A binder for this site on a CARD domain-containing protein from Mytilus galloprovincialis faces a mixed chemical problem. The surface is largely helical, and its hydrophobic side chains lie among arginines, lysine and polar amides. Covering the former sheds water favorably, whereas burying the latter carries a cost unless new partners replace that water.

The target sequence is: MDRRDQKKLIRNLGRLVAETPTDPVVQYLVDKNILTSELAEDILYQNTSRNKIGQLVFTLARRGPKAFGGFVEALRFNDCEELAEALKCN

The starting binder is a nanobody of 116 residues: QVQLQESGGGLVQAGGSLRLSCVASGRIYDDDFMVWFRQAPGKERKFVAAIVRTYPFYAESVKGRFTISRDNAKNTVHLQMNSLKPEDTAVYYCHSYSVEDGRDYWGKGTQVTVSS

Folding the sequences together gives this model.
Amino acid sequence: MDRRDQKKLIRNLGRLVAETPTDPVVQYLVDKNILTSELAEDILYQNTSRNKIGQLVFTLARRGPKAFGGFVEALRFNDCEELAEALKCN
Amino acid sequence: QVQLQESGGGLVQAGGSLRLSCVASGRIYDDDFMVWFRQAPGKERKFVAAIVRTYPFYAESVKGRFTISRDNAKNTVHLQMNSLKPEDTAVYYCHSYSVEDGRDYWGKGTQVTVSS
């Protein structure tokens, strides 16, 4: 993931924790081959939204060049259009 | 480059507490992931806890018992470990993922041994 895109994730962590429907977003990312099933299991094993999103962002920051765009698409697919736009613009 | 040095490991009885420290030789930025991993003998290195900006997150096995914190003025990260169990016995590694330079930094580890 590009450094500028990594910073966008980190700056928006509070909003991502509050607003992201983590389970369907993670499933979308598996379906698009951005996350492996093993990485998704590690994320979804967490009990709280904070821990799930923390682990998700830590994992995505270390994925390939399509990870940020895929996450934005996952948010849009799950009716998080305002969050997706905020993430892109910040 | 950043060098990480852990301290605070040792031998403790089950139910006891330890506080690990990690001192960085370079500047720690708010957007850096500061992470603790641990490795038991013959096992893979496993995630324990991380903090980025003000957001801590934890492995399920340590949630409620361990607390990660950072002091950017001192370039230090701490892991407060309470209610220790024999299963917590491992070498604990401080890890930094620096968003600014895109690099991973690892400490040499500190041994934690919890007697049953």

Residues are numbered sequentially along each chain, not by an antibody scheme. All structures here are predicted, and every outcome is computed from their interfaces, not measured. Each candidate carries one or more substitutions in the incumbent, the best design so far, and is compared with it. Substitutions always refer to the binder.

## Candidate 1: G102Q

G102Q, in CDR3, is predicted to be strongly beneficial. The binder's Gly102 only grazes target Arg3, whereas glutamine reaches target Gln6 and forms a hydrogen bond. Nearby, binder Val99 and Glu100 gain backbone hydrogen bonds to Arg3, and Val99 also rests against it. An amide can both donate and accept hydrogen bonds, which suits a glutamine partner, and replacing a flexible glycine may also steady the loop. This candidate becomes the incumbent.

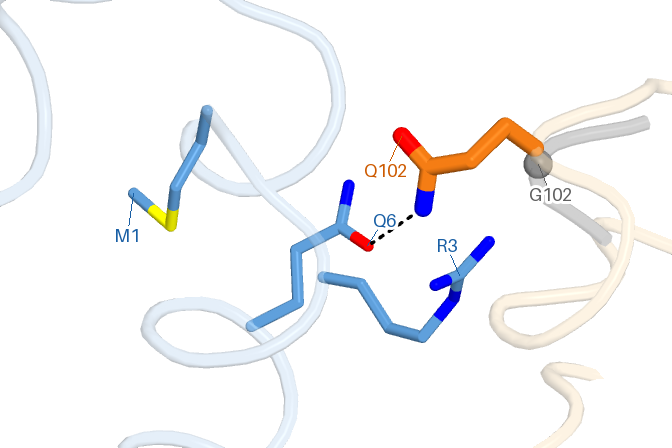
G102Q is shown with target Met1, Arg3 and Gln6, with the old side chain in gray, the new one in orange and target residues in blue. Only one of the repeated predictions is pictured each time, with dashes for its possible hydrogen bonds; the text goes by what most predictions agree on, which may be fewer bonds.

## Candidate 2: Y58L

The CDR2 substitution Y58L is predicted to be neutral. Binder position 58 hydrogen-bonds to target Asn51 through its backbone, and leucine does so just as tyrosine does. The aromatic side chain therefore seems to contribute little. The incumbent keeps Tyr58.

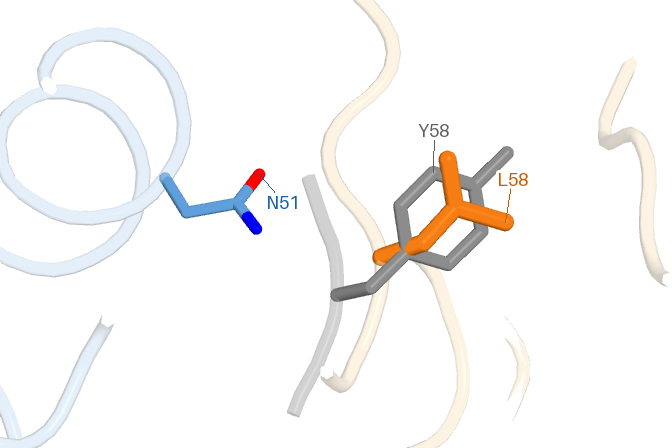
Y58L is shown with target Asn51.

## Candidate 3: R53Y + V99T

R53Y + V99T ranks far lower and is set aside. In CDR2, tyrosine preserves the contact of Arg53 with target Ile10 and removes a positive charge close to target Arg11. In CDR3, threonine hydrogen-bonds to target Lys7 but gives up valine's packing against Arg3 and Lys7, and the backbone bonds from binder positions 99 and 100 to Arg3 disappear. A hydroxyl may be a poor replacement for a methyl group beside these long aliphatic stems, although the loss cannot be assigned to either substitution alone.

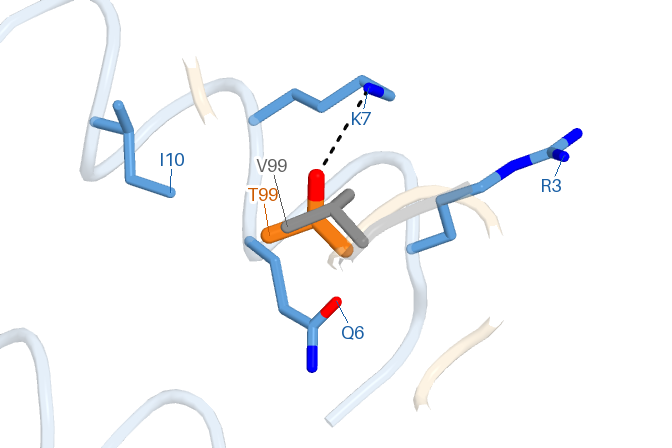
V99T is shown with target Arg3, Gln6, Lys7 and Ile10.

## Candidate 4: Q102E

Q102E is predicted to be deleterious. Glutamate trades the hydrogen bond to target Gln6 for a salt bridge with target Arg3, while binder Val99 shifts its packing from Arg3 to Gln6. Although the charges are complementary, an exposed ion pair competes with water and apparently does not repay the loss of the amide interaction. Gln102 stays.

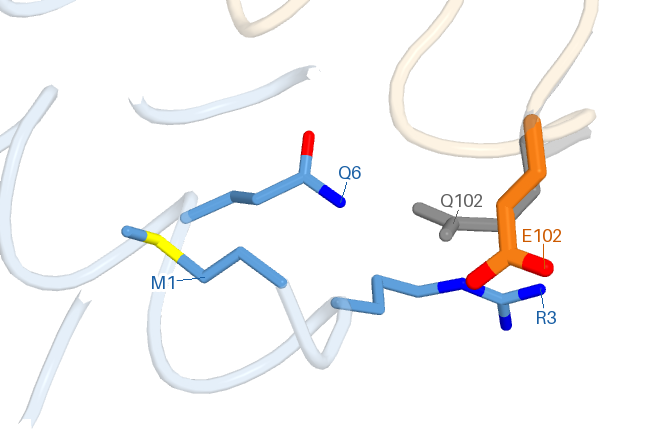
Q102E is shown with target Met1, Arg3 and Gln6.

## Candidate 5: Y55E + E100W

Combining Y55E in CDR2 with E100W in CDR3 gives a candidate that ranks lower. Glu55 still touches target Leu13 and forms a salt bridge with Arg50, but loses tyrosine's packing and backbone-directed hydrogen bond at Gly14. Trp100 keeps its backbone bond to target Arg3 while forfeiting salt bridges to Arg3 and Lys7. Elsewhere, binder Val52 and Phe57 gain contact with Leu13 and Pro56 bonds to Arg50, but packing against target Asn51, Gln55 and Phe58 thins. Either the charge added beside a hydrophobic residue or the charge removed from a basic patch could be responsible. Neither substitution is kept.

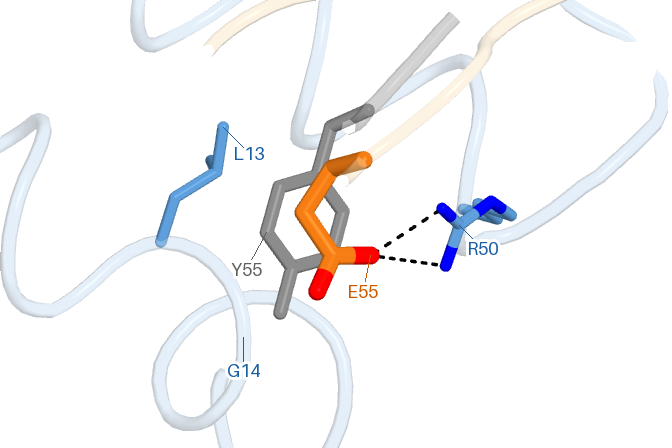
Y55E is shown with target Leu13, Gly14 and Arg50.

## Candidate 6: F33Y

With F33Y, in CDR1, the design ranks far lower. Binder Phe33 lies against a hydrophobic cluster of target Ile10, Val57 and Phe58, and tyrosine retains Ile10 and Phe58 but loses Val57. CDR3 also changes: Gln102 bonds to the backbone of target Met1 instead of Gln6, and Val99 loses its backbone bond to Arg3. The likely explanation is that the cluster offers neither room nor a partner for a hydroxyl. The incumbent is unchanged.

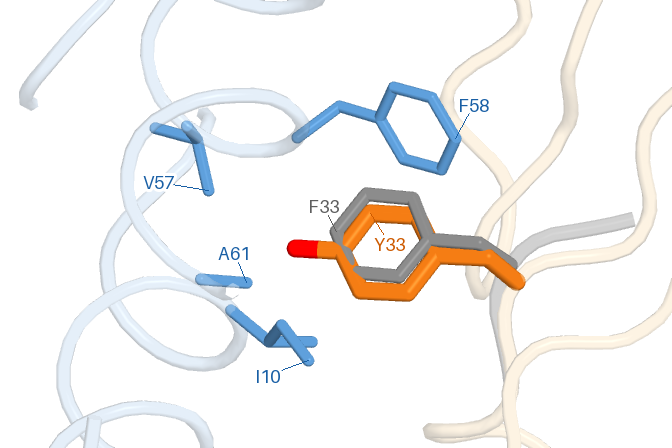
F33Y is shown with target Ile10, Val57, Phe58 and Ala61.

## Candidate 7: F33N

F33N is predicted to be strongly deleterious and is rejected. The complex cannot be modelled with confidence, so no contacts can be assigned to the asparagine. A small polar side chain would presumably leave target Ile10, Val57 and Phe58 poorly covered. Together with the tyrosine result, this suggests that position 33 needs both bulk and a fully nonpolar ring.

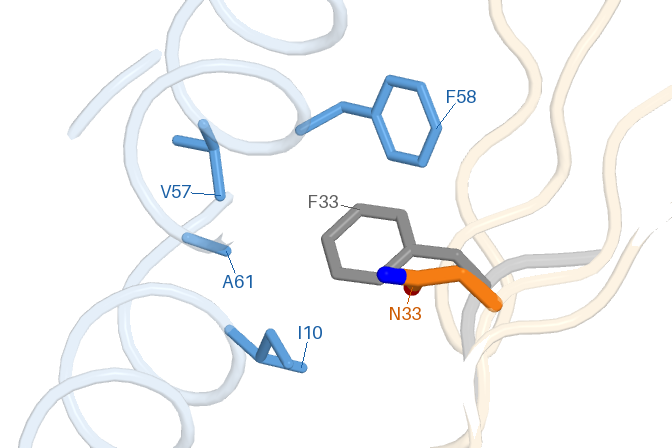
F33N, laid onto the earlier design's pose, is shown with target Ile10, Val57, Phe58 and Ala61.

## Candidate 8: Q102L

Q102L ranks far below the incumbent. Leucine leans against target Arg3 but cannot hydrogen-bond to Gln6, and a new contact between binder Val99 and Gln6 does not compensate. Glycine, glutamate and leucine all lack that bond and all rank below glutamine, which points to the neutral amide, more than side-chain bulk, as the useful feature. Gln102 is retained.

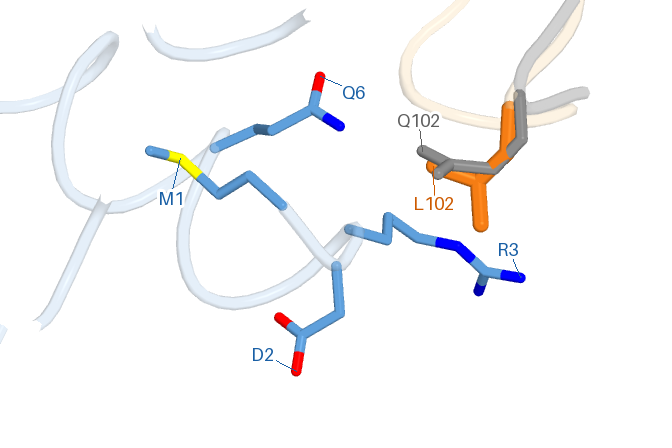
Q102L is shown with target Met1, Asp2, Arg3 and Gln6.

## Candidate 9: Y97I

The CDR3 substitution Y97I is predicted to be strongly deleterious. Binder Tyr97 touches and hydrogen-bonds to target Gln6, whereas the shorter, branched isoleucine contacts Phe58 and Arg62. The effects spread to CDR2, where Tyr55 loses target Gly14 and Phe57 loses Asn51, despite some new contacts elsewhere. Tyrosine's reach may help set how the whole binder sits, a role that hydrophobicity alone does not seem to fill. The candidate is discarded.

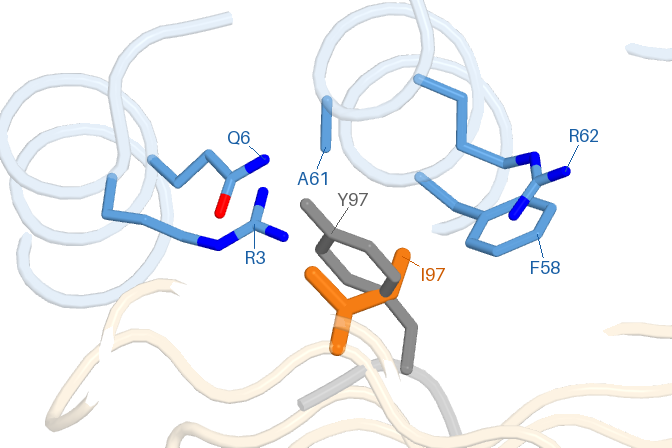
Y97I is shown with target Arg3, Gln6, Phe58, Ala61 and Arg62.

## Candidate 10: Y55F

Y55F is predicted to be beneficial. Removing the hydroxyl sacrifices the hydrogen bond to the backbone of target Gly14, along with the packing there, but the ring now lies against Val17 and Arg50 as well as Leu13. Binder Pro56 also gains a backbone hydrogen bond to Arg50. Freed from its polar tether, the ring appears to settle into a more hydrophobic position that is worth more than the lost bond. The new incumbent carries G102Q + Y55F.

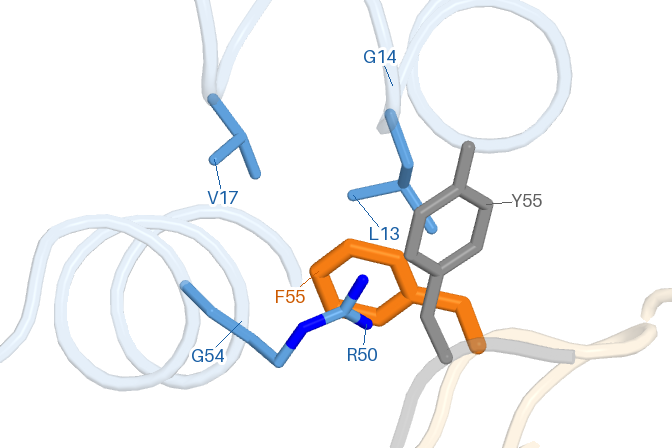
Y55F is shown with target Leu13, Gly14, Val17, Arg50 and Gly54.

## Candidate 11: Y29E

Y29E, in CDR1, leaves the ranking essentially unchanged. Neither tyrosine nor glutamate makes a lasting contact with the target. Binder Asp31 and Arg53 pick up interactions with target Arg11, and Val99 exchanges its backbone bond to Arg3 for packing, with no evident net effect. The substitution is not carried forward.

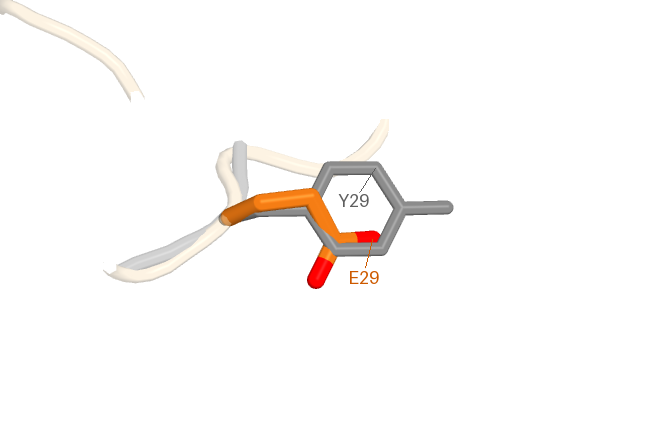
Y29E is shown, with no target residue close enough to be drawn.

## Candidate 12: F55H

F55H ranks lower than the incumbent. Histidine keeps contact with target Leu13 and Arg50 and adds hydrogen bonds to Arg50, including its backbone, but no longer reaches Val17. The smaller, more polar ring probably costs more to remove from water while covering less hydrophobic surface. Phe55 remains.

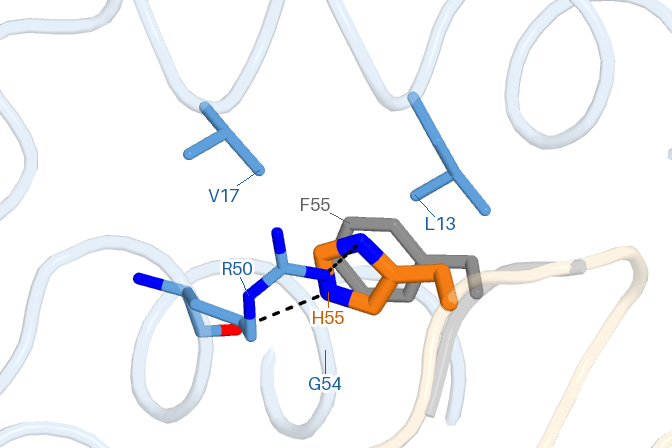
F55H is shown with target Leu13, Val17, Arg50 and Gly54.

## Candidate 13: T54D

A neutral outcome is predicted for T54D. Although this CDR2 position lies between two contact residues, neither threonine nor aspartate engages the target persistently. The only gain is packing between binder Val99 and target Arg3. A negative charge without a nearby partner seems to offer little, even against a basic site, and Thr54 stays.

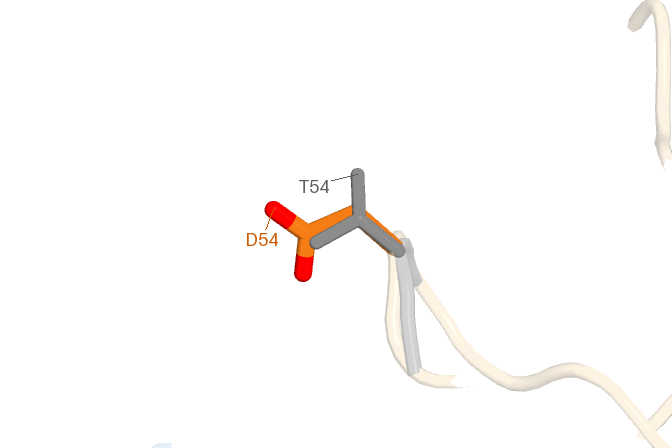
T54D is shown, with no target residue close enough to be drawn.

## Candidate 14: Y29E + D104Q

Y29E + D104Q ranks about level with the incumbent. Position 29 again stays clear of the target. In CDR3, Gln104 loses the salt bridge that aspartate makes with target Arg62, while binder Glu100 gains one with Arg3 and Val99 gains packing there. Since Y29E alone is neutral, the Arg62 bridge appears dispensable, or readily offset. The pair is not adopted.

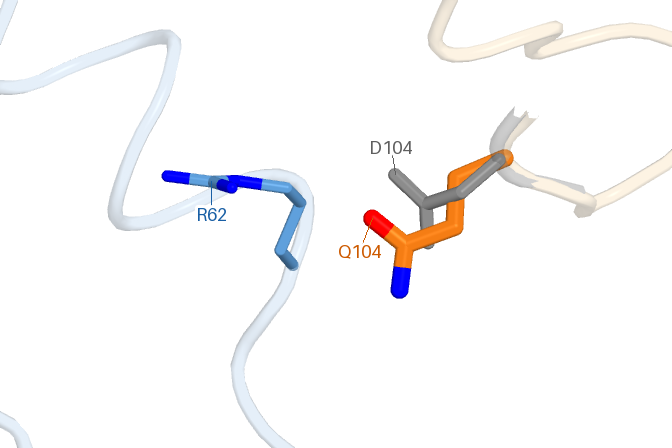
D104Q is shown with target Arg62.

## Candidate 15: D31E

The conservative CDR1 substitution D31E is predicted to be deleterious. Binder Asp31 fits against target Lys7 and Ile10, whereas glutamate keeps only Ile10. Added contacts from binder Phe55 to Gly14 and Val99 to Arg3 do not make up the difference. With charge unchanged, the extra methylene probably spoils the fit beside Lys7. Asp31 is kept.

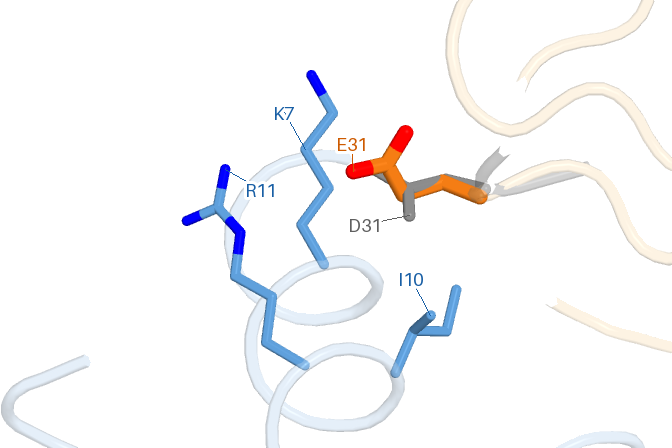
D31E is shown with target Lys7, Ile10 and Arg11.

## Candidate 16: F55L

With F55L, the candidate ranks lower. Leucine touches target Leu13 but loses Val17 and Arg50, and binder Val52 gains a contact with Leu13. A nonpolar side chain is apparently insufficient without the length and flat face of a phenyl ring. Of the residues tried here, only phenylalanine reaches Val17, and it remains in the incumbent.

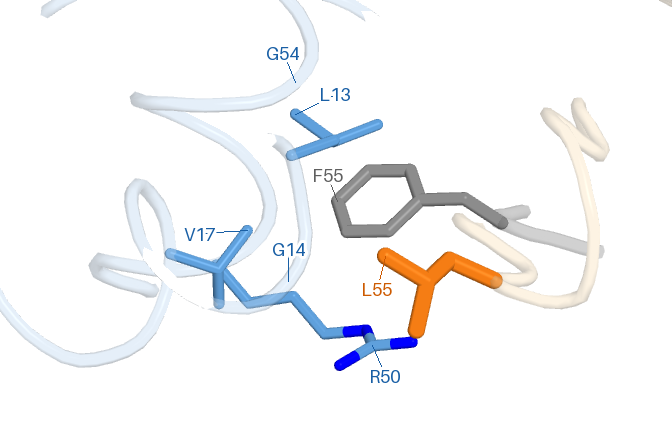
F55L is shown with target Leu13, Gly14, Val17, Arg50 and Gly54.

## Candidate 17: Y97S

Y97S is predicted to be strongly deleterious. In this incumbent, Tyr97 hydrogen-bonds to target Gln6 and lies against Arg62, whereas serine only brushes Phe58 and Arg62. Binder Gln102 also loses its bond to Gln6, though it and Val99 gain contact with Arg3. Serine supplies a hydroxyl and isoleucine supplies nonpolar bulk, yet both rank far lower, suggesting that the long aromatic side chain is needed. Tyr97 stays.

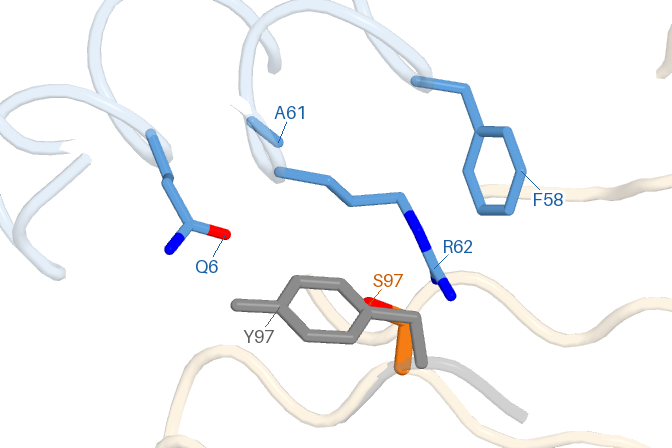
Y97S is shown with target Gln6, Phe58, Ala61 and Arg62.

## Candidate 18: D101E + D104Q

D101E + D104Q, both in CDR3, ranks higher. Position 101 has no persistent target contact before or after, and Gln104 again gives up the salt bridge to target Arg62. Elsewhere, binder Asp31 gains a salt bridge with Lys7, Glu60 meets Tyr45, and Tyr97 meets Phe58. The Tyr97 bond to Gln6 and the Val99 backbone bond to Arg3 are lost, so neither seems essential. Direct contacts of the substituted residues do not explain the gain, which may reflect a resettled loop. D101E is never tested alone, so the credit belongs to the pair, and both are carried forward.

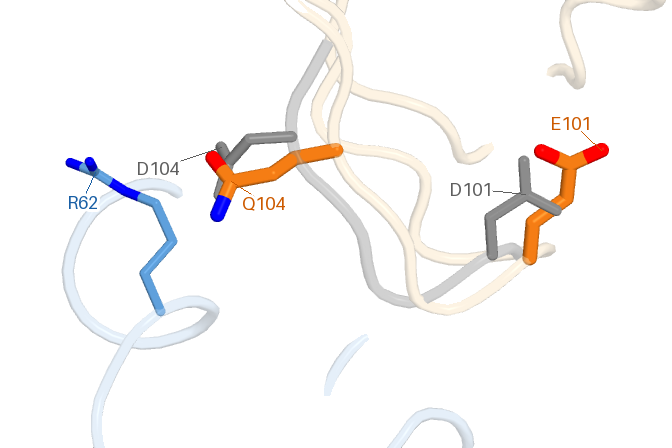
D101E + D104Q is shown with target Arg62.

## What the target favors

The best design overall carries Y55F + D101E + G102Q + D104Q. It ranks far higher than the starting design, and its interface is predicted with confidence.

Its sequence is: QVQLQESGGGLVQAGGSLRLSCVASGRIYDDDFMVWFRQAPGKERKFVAAIVRTFPFYAESVKGRFTISRDNAKNTVHLQMNSLKPEDTAVYYCHSYSVEEQRQYWGKGTQVTVSS

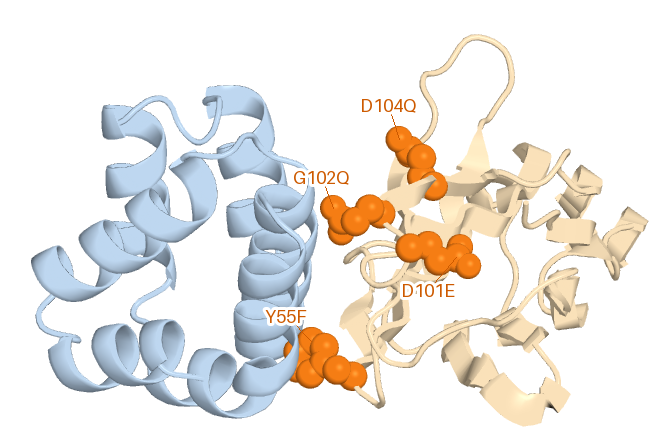
The final complex is shown with the target in pale blue, the binder in pale orange and the side chains that differ from the start as orange spheres.

The predictions favor an aromatic core. Binder Phe33 covers target Ile10, Val57 and Phe58, while Phe55 spans Leu13, Val17 and Arg50, and both positions prefer an unsubstituted phenyl ring. Position 97 favors tyrosine, which in the final model lies against target Phe58 and Arg62 and hydrogen-bonds to the backbone of Ala61. Binder Phe57, against target Asn51, Gly54, Gln55 and Phe58, and framework Glu60, at the Tyr45 to Asn47 segment, extend the interface, although neither is tested by substitution.

At the polar edge, the predictions favor a neutral amide at binder position 102 to pair with target Gln6, and a short acid at position 31 beside Lys7. Val99 and Glu100 also engage this basic helix and are reasonable to keep, though each is changed only within a pair. Positions 29, 54 and 58 tolerate the substitutions tried, and Glu101 with Gln104 is favored as a combination.

The changes to avoid, on these predictions, are polar groups at positions 33 and 55, smaller side chains in place of the rings at 33, 55 and 97, a longer acid at 31, and an acidic or aliphatic replacement for Gln102. An extra salt bridge or hydrogen bond is not expected to improve binding here if it displaces close hydrophobic packing or a well-matched polar partner.